# Antibody Fv edits against a Cytophagales PH domain-containing protein

The target is a PH domain-containing protein from Cytophagales, possibly a single domain of it.

Target sequence: MEKRWVDKIYTFLVDAEGQPVSKKFDLDKNVKVVHGIVMSSDKPNLLFYRGSQRIELSGEELYPEDFESKMFMSGLAVPPDQKYKSLGNGVVAGNGELKIQFKDTHNPNAAFSAYKVIIGLLCEMK

Starting Fv, with heavy (HC) and light (LC) chains each numbered sequentially: VH: EVQLQQPGPVLVKPGASVRMSCKASGYTFTDHPMNWVKQSHGKSLEWIGIINTINGETKYNQKFKGKATLTVDTSSSTAYMELNSLTSEDSAVYYCTRSILINILFYSLDYWGQGTSVTVSS VL: DVVLTQTPLSLPVNIGDQASISCKSTKSLVSRTGYNGLDWYLQKPGQSPQLLIYLASNRYSGVPDRFSGSGSGTDFTLKISRVEAEDLGVYYCFQTYYIPTFGSGTKLEIK

Backbone model:
Amino acid sequence: MEKRWVDKIYTFLVDAEGQPVSKKFDLDKNVKVVHGIVMSSDKPNLLFYRGSQRIELSGEELYPEDFESKMFMSGLAVPPDQKYKSLGNGVVAGNGELKIQFKDTHNPNAAFSAYKVIIGLLCEMK
Amino acid sequence: EVQLQQPGPVLVKPGASVRMSCKASGYTFTDHPMNWVKQSHGKSLEWIGIINTINGETKYNQKFKGKATLTVDTSSSTAYMELNSLTSEDSAVYYCTRSILINILFYSLDYWGQGTSVTVSS
Amino acid sequence: DVVLTQTPLSLPVNIGDQASISCKSTKSLVSRTGYNGLDWYLQKPGQSPQLLIYLASNRYSGVPDRFSGSGSGTDFTLKISRVEAEDLGVYYCFQTYYIPTFGSGTKLEIK
Repeated sequence: MEKRWVDKIYTFLVDAEGQPVSKKFDLDKNVKVVHGIVMSSDKPNLLFYRGSQRIELSGEELYPEDFESKMFMSGLAVPPDQKYKSLGNGVVAGNGELKIQFKDTHNPNAAFSAYKVIIGLLCEMK
Repeated sequence: EVQLQQPGPVLVKPGASVRMSCKASGYTFTDHPMNWVKQSHGKSLEWIGIINTINGETKYNQKFKGKATLTVDTSSSTAYMELNSLTSEDSAVYYCTRSILINILFYSLDYWGQGTSVTVSS
Repeated sequence: DVVLTQTPLSLPVNIGDQASISCKSTKSLVSRTGYNGLDWYLQKPGQSPQLLIYLASNRYSGVPDRFSGSGSGTDFTLKISRVEAEDLGVYYCFQTYYIPTFGSGTKLEIK
């Protein structure tokens, strides 16, 4: 049988300059393995210049504190199935808990205004 | 009110270059990549390329590599396209149009300039 | 390059008629997660194109519900349930799965 693939989208608002934002998301219990991650925003320049985060999946640190959000942002005119940054052989969903410790950092190239952070996971379903 | 202002018709000679502008207003210029589209006489539309308005990175349709050069001036919220070595085949209407992210994987073209008509004649 | 072929090239109608426009792609436009990277645009006479339908079947903000999109993979359809005078113009499909390309265009015009 072919694998069943689903995009799982998680969002949060950054509405205060410089405040840390801690978010916990429960993955759909039918998620078996997470294979990829991508980030975007309704205001991409703010995420690109100001955003960094620690990312943990099911108790496992995937990316340490201050890992820049722009490293997960896709290039121009990239095919949809190639936009995700690969997690290699994948990360087993485990307890199904996605933890994000996000930080907005002052940057003179991007004056603060409230922005939405969007995180996509490429999920293999059970 | 989102607007993309493009200059009116231009007449140019074969072999010359032309640089046309696309001035954005009503939104934060750096929030959206800018695309350029050619419309030839007889209704054909061709995507020329896209430019990241944050850092100036570009992606071109292979057909237009070497023909078109896309740039931005972030301080004036203006995108530019230069066409070089003009021939009669370059006579067309040229639109700028901004990308909007529809979901995290796909984008669409939600606002378009009124177009600049370029006529190449001897 | 992905070629999008629209049929018909010209579609004469009376006001109130139903209209149907086909777009066929030389490559599949469906992602592994089931989304189709195909849009529909309308260019009214003397105007710039405007977005009608995104991801094959979703109406863009402000688009009347008489417009509907359907299809998946390589075969797509735009339907107008009751044509109004403001619907006249040229319809284009547009794909963003690969390097973006437009369809050949379908002119919707009064008989």

All structures and binding effects here are computed estimates that only experiments could confirm.

## LC S31T + Y97R

Swap in LC S31T + Y97R and the binder is predicted to end up far weaker than the incumbent, here the starting design. In CDR-L1, T31 presses against target P80 and D81, which serine only grazes. In CDR-L3, R97 forms a salt bridge with D81 but gives up tyrosine's hydrogen bond to it and its contact with P80. Losing a ring against proline may be costly, though either edit could be responsible.

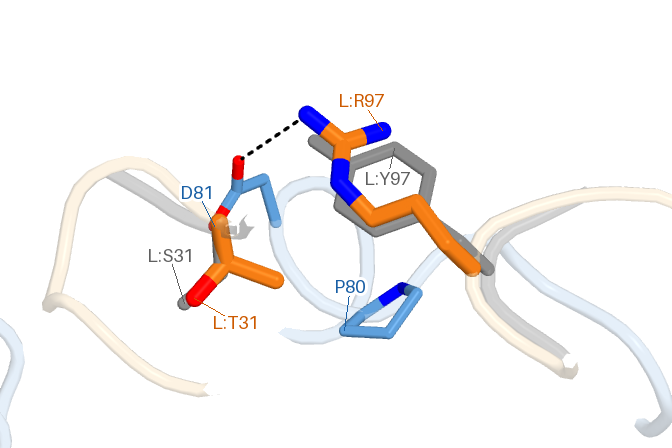
LC S31T + Y97R beside target P80 and D81, with old side chains gray, new ones orange and target residues blue. Dashes in these pictures mark polar contacts in a single prediction; some don't hold up in repeat predictions, and the text doesn't count them.

## HC L105V

When it comes to HC L105V, predicted binding gets worse. Valine keeps this CDR-H3 position's contacts with target P80, K83 and Y84, including the backbone hydrogen bond to K83, but neighboring HC I104 loses touch with target S40. The shorter, β-branched side chain may seat the loop less well.

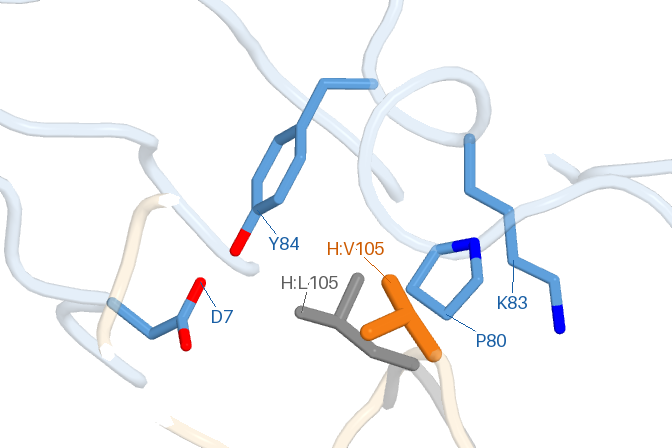
HC L105V with target D7, P80, K83 and Y84.

## HC L105V + LC S31D

The computed verdict on HC L105V + LC S31D is greatly reduced binding. The complex cannot be modelled reliably, so the new contacts are unknown. Since L105V alone costs less, S31D appears to add to the damage, perhaps by putting a carboxylate beside target D81.

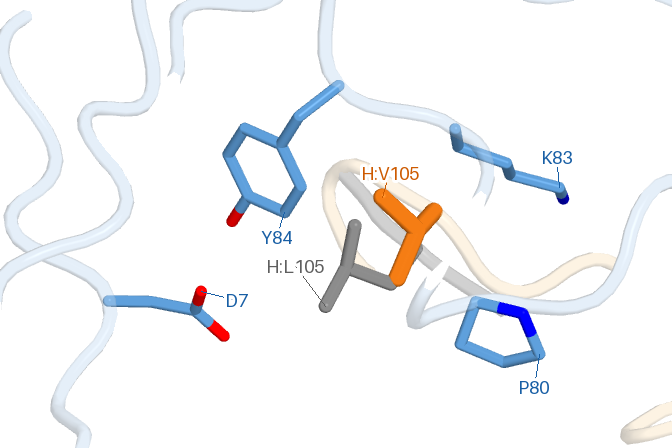
The HC L105V edit of this mutant, with target D7, P80, K83 and Y84.

## HC T28L

The HC T28L mutant is predicted to bind about as well as the incumbent. Neither threonine nor leucine at this CDR-H1 position makes lasting contact with the target, so the added hydrophobic surface presumably has nothing to rest against. The edit is not kept.

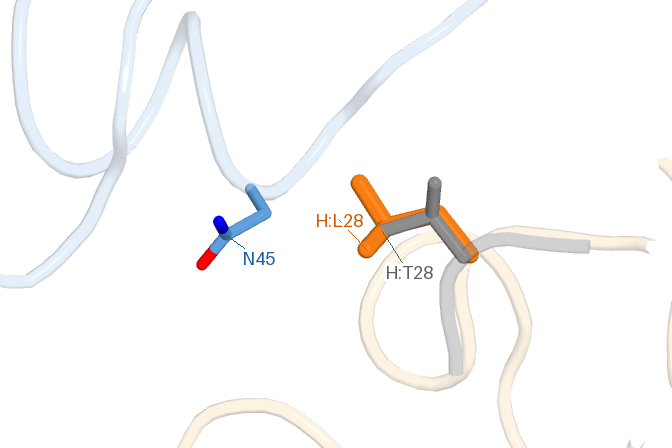
HC T28L shown with target N45.

## HC L101S + LC T33V

Swap in HC L101S + LC T33V and the modelled binder is much weaker, with no dependable placement on the target. In the incumbent, HC L101 in CDR-H3 only brushes target S40, while LC T33 in CDR-L1 lies along the W5, V6 and D7 strand and hydrogen-bonds to D7. Valine has threonine's shape but lacks its hydroxyl, a plausible cost. Serine could also unsettle CDR-H3, and the two effects cannot be separated.

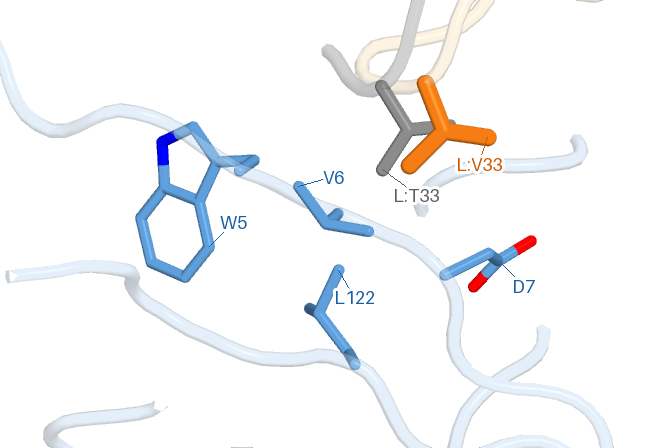
LC T33V with target W5, V6, D7 and L122.

## HC N52I

With HC N52I, expected binding gets far worse. N52 in CDR-H2 rests against target L76, so a hydrophobic replacement looks reasonable, yet the mutant yields no trustworthy complex. Contacts cannot explain the result, but the loop may need a small polar residue here to hold its shape.

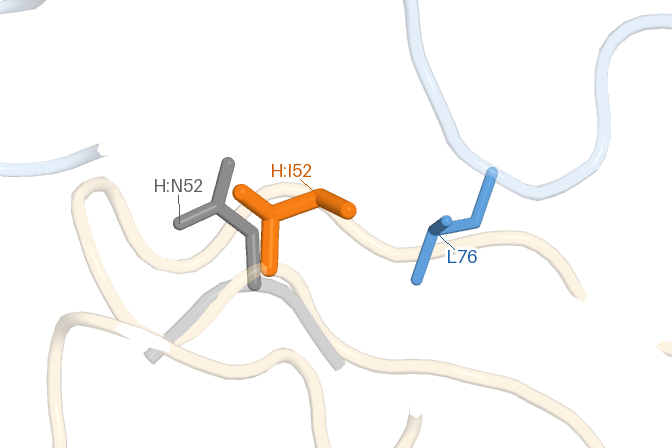
HC N52I and target L76.

## LC R32E

The verdict on LC R32E is reduced predicted binding. Arginine in CDR-L1 touches target W5, D81 and L122, forming a salt bridge and hydrogen bonds with D81. Glutamate retains contact with W5 and D81, and its backbone still bonds to D81, but it loses L122 and brings negative charge close to the aspartate. HC I104 also leaves target I9. Repulsion and shorter reach probably both matter.

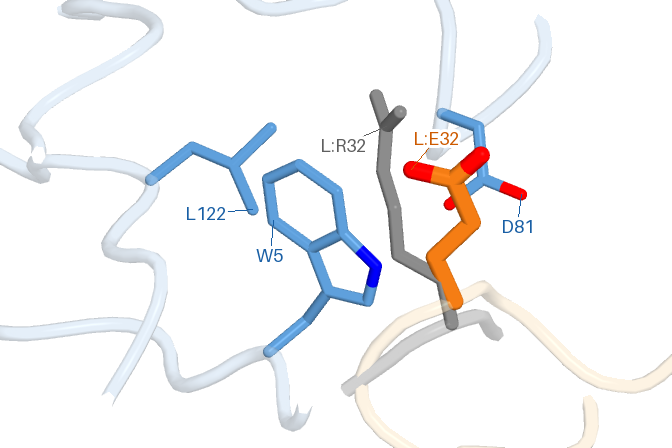
LC R32E with target W5, D81 and L122.

## HC I51Q

Against this target, the HC I51Q mutant is computed to be about as good a binder as the incumbent. Both side chains at this CDR-H2 position only skim target L76. HC E57 picks up a contact with L76, to no evident benefit, and the incumbent stays.

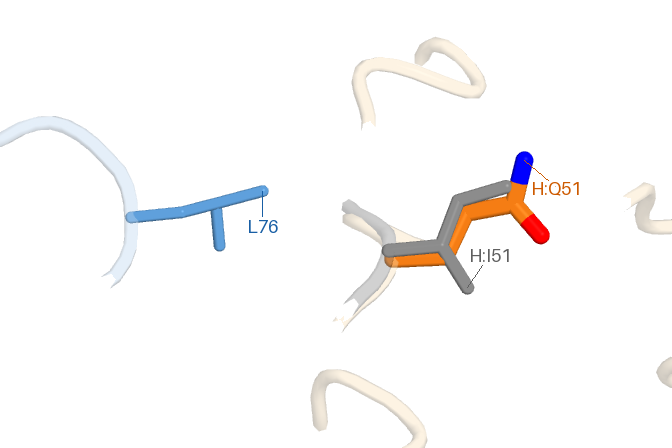
HC I51Q and target L76.

## HC N52D + LC R32K

Swap in HC N52D + LC R32K and the binder is predicted to end up stronger. HC D52 keeps asparagine's contact with target L76 and, unlike isoleucine, its shape and polarity. LC K32 keeps the positive charge, the contacts with target W5 and L122, and the backbone hydrogen bond to D81, although arginine's salt bridge is gone. The contacts do not account for the gain, and neither edit can be credited alone. Both are carried forward in the new incumbent.

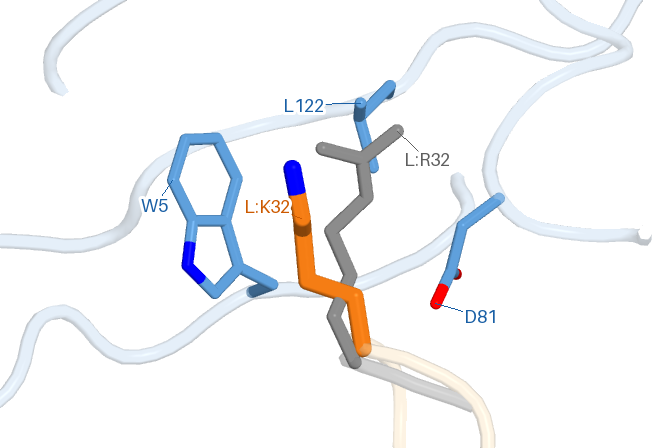
LC R32K with target W5, D81 and L122.

## HC D31N

When it comes to HC D31N, predicted binding stays about where it is. Asparagine in CDR-H1 meets target K43 and P44 just as aspartate does, suggesting that the negative charge contributes little despite the nearby lysine. The edit is dropped.

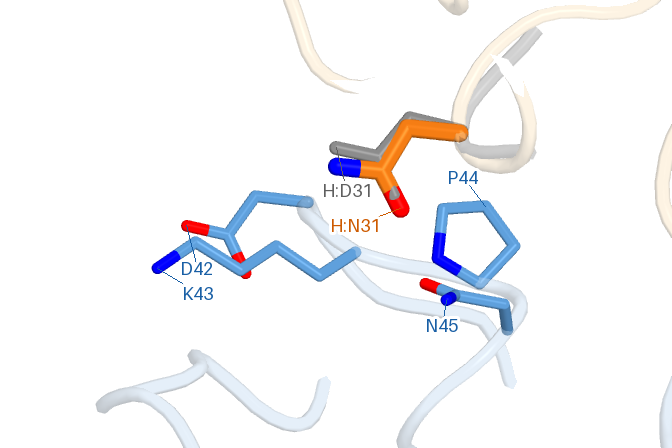
HC D31N with target D42, K43, P44 and N45.

## HC D31Y

The computed verdict on HC D31Y is improved binding. Tyrosine preserves the contacts with target K43 and P44 and extends them to N45. Its broad ring probably covers the start of this helix better than aspartate or asparagine can. This mutant becomes the incumbent.

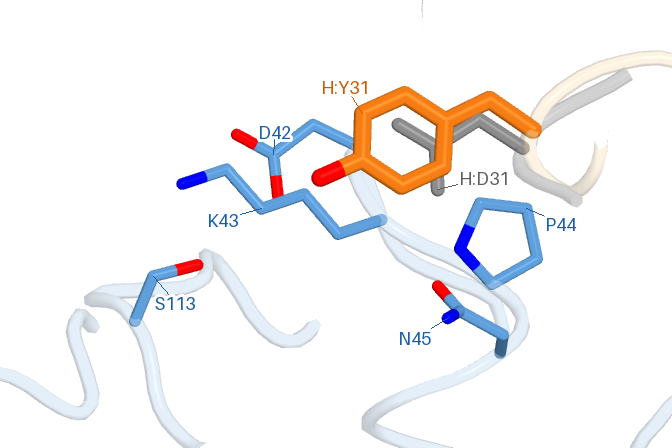
HC D31Y with target D42, K43, P44, N45 and S113.

## HC Y31E + L105E

The HC Y31E + L105E mutant is predicted to be a far worse binder than the incumbent. E31 retains only target K43. E105 still touches target P80 and Y84, but loses K83 and its backbone hydrogen bond while placing like charge near D81.

The changes spread: HC I54 loses target F48, and LC T33 loses its hydrogen bond to target D7. New contacts from LC Y35 to D7, including a hydrogen bond, and from LC Y97 to D81 do not compensate. Both glutamates replace useful nonpolar surface, so both may contribute.

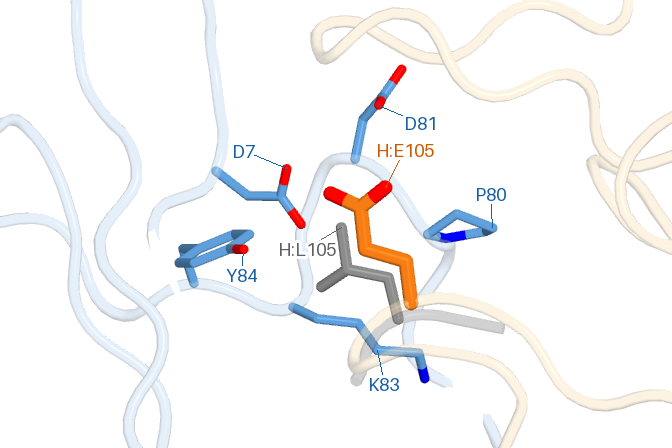
HC L105E with target D7, P80, D81, K83 and Y84.

## HC L105F + LC V30Y

Swap in HC L105F + LC V30Y and the modelled binder ends up much weaker. HC F105 keeps leucine's contacts and backbone hydrogen bond and also reaches target D7. LC Y30 in CDR-L1 grazes target D81, where valine has no consistent contact. These contacts do not explain the loss, though either ring might strain its loop.

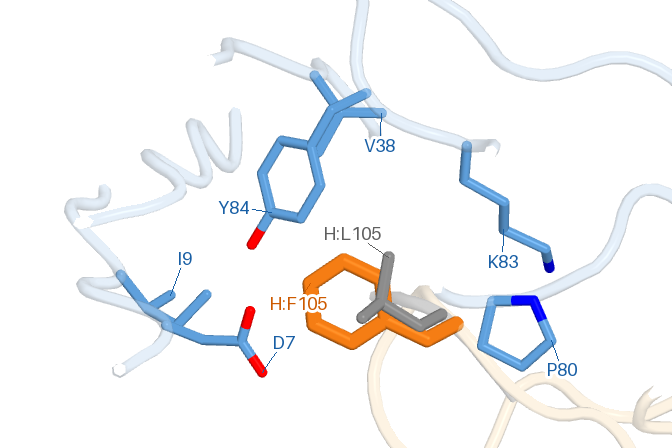
HC L105F with target D7, I9, V38, P80, K83 and Y84.

## HC L105W + LC K32E

For HC L105W + LC K32E, expected binding gets far worse, and the binder's position becomes too uncertain to read contacts. Tryptophan may crowd leucine's place against target P80, K83 and Y84. Glutamate at LC 32, already unfavorable as a replacement for arginine, could again repel target D81. The share of each is unknown.

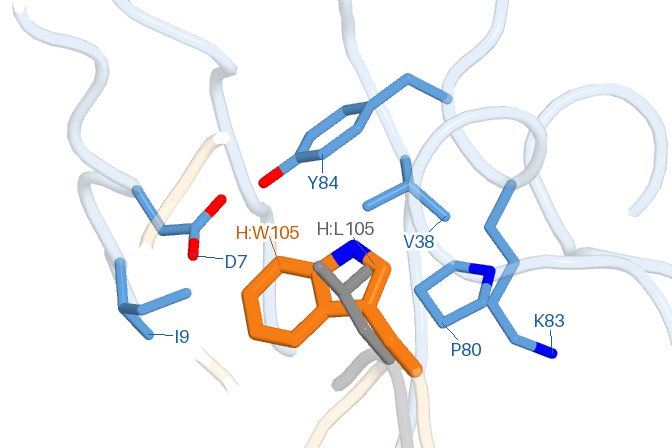
HC L105W with target D7, I9, V38, P80, K83 and Y84.

## HC Y31F + LC Y97L

The verdict on HC Y31F + LC Y97L is reduced predicted binding. HC F31 matches tyrosine's contacts with target K43, P44 and N45. LC L97 stays against target P80 but cannot hydrogen-bond to D81, and HC L105 loses its backbone bond to target K83. The contacts point toward the LC edit, though this mutant alone cannot settle it.

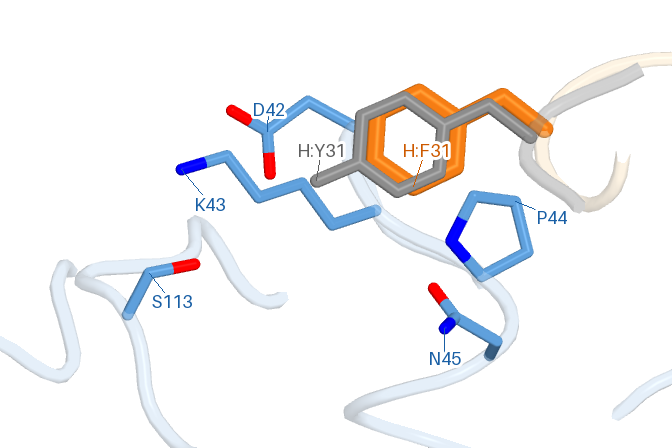
HC Y31F with target D42, K43, P44, N45 and S113.

## LC Y97L

On its own, the LC Y97L mutant is computed to be a worse binder than the incumbent. Contact with target P80 again survives, while the hydrogen bonds from LC 97 to D81 and from HC L105 to K83 disappear. This edit is therefore enough to explain the preceding loss. Tyrosine seems to suit the site by offering both a ring for P80 and a hydroxyl for D81, whereas leucine and arginine each engage only one of them.

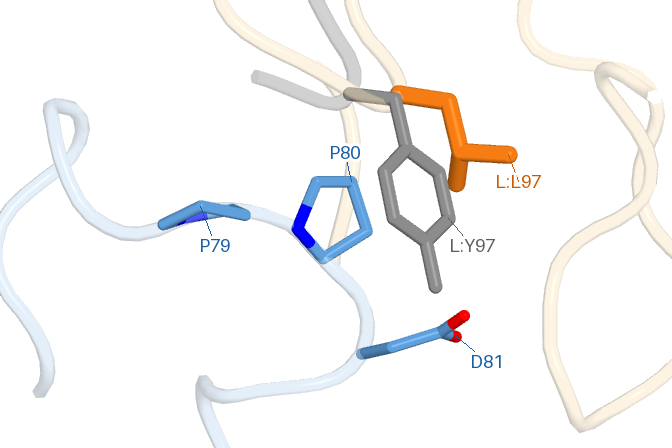
LC Y97L with target P79, P80 and D81.

## The resulting design

The best design overall carries HC D31Y + N52D and LC R32K. It is predicted to bind better than the start, and its interface is modelled with confidence.

Final sequences: VH: EVQLQQPGPVLVKPGASVRMSCKASGYTFTYHPMNWVKQSHGKSLEWIGIIDTINGETKYNQKFKGKATLTVDTSSSTAYMELNSLTSEDSAVYYCTRSILINILFYSLDYWGQGTSVTVSS VL: DVVLTQTPLSLPVNIGDQASISCKSTKSLVSKTGYNGLDWYLQKPGQSPQLLIYLASNRYSGVPDRFSGSGSGTDFTLKISRVEAEDLGVYYCFQTYYIPTFGSGTKLEIK

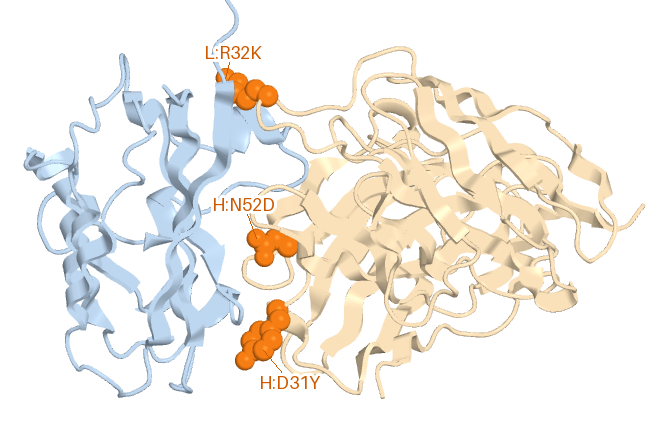
The final complex, with the target pale blue, the binder pale orange and side chains that differ from the start as orange spheres.

## What the target favors

Around target P80, D81, K83 and Y84, the predictions favor leucine at HC 105 and tyrosine at LC 97, with HC F106 also against P80. Valine at HC 105 falls short, and glutamate, phenylalanine and tryptophan appear there only in poorly performing pairs. LC 32 favors a long, positive side chain reaching target W5 and L122, without requiring a salt bridge. LC T33 supplies a hydrogen bond to target D7 that looks worth preserving.

At target K43, P44 and N45, the predictions favor tyrosine at HC 31, where the ring probably matters more than the hydroxyl. Beside target L76, they favor a small polar residue at HC 52, with aspartate's advantage seen only together with LC R32K. The rest of the modelled interface goes unedited: HC T30 bonds to target N45, HC I54 reaches F48 and Y49, HC P33 and I50 flank L76, HC K59 meets A77, and HC I104 touches V38 and S40.

The predictions argue against negative charge near target D81, isoleucine at HC 52 and the loss of tyrosine at LC 97. The edits at peripheral HC 28 and 51 offer little, and extra contacts alone do not guarantee better predicted binding.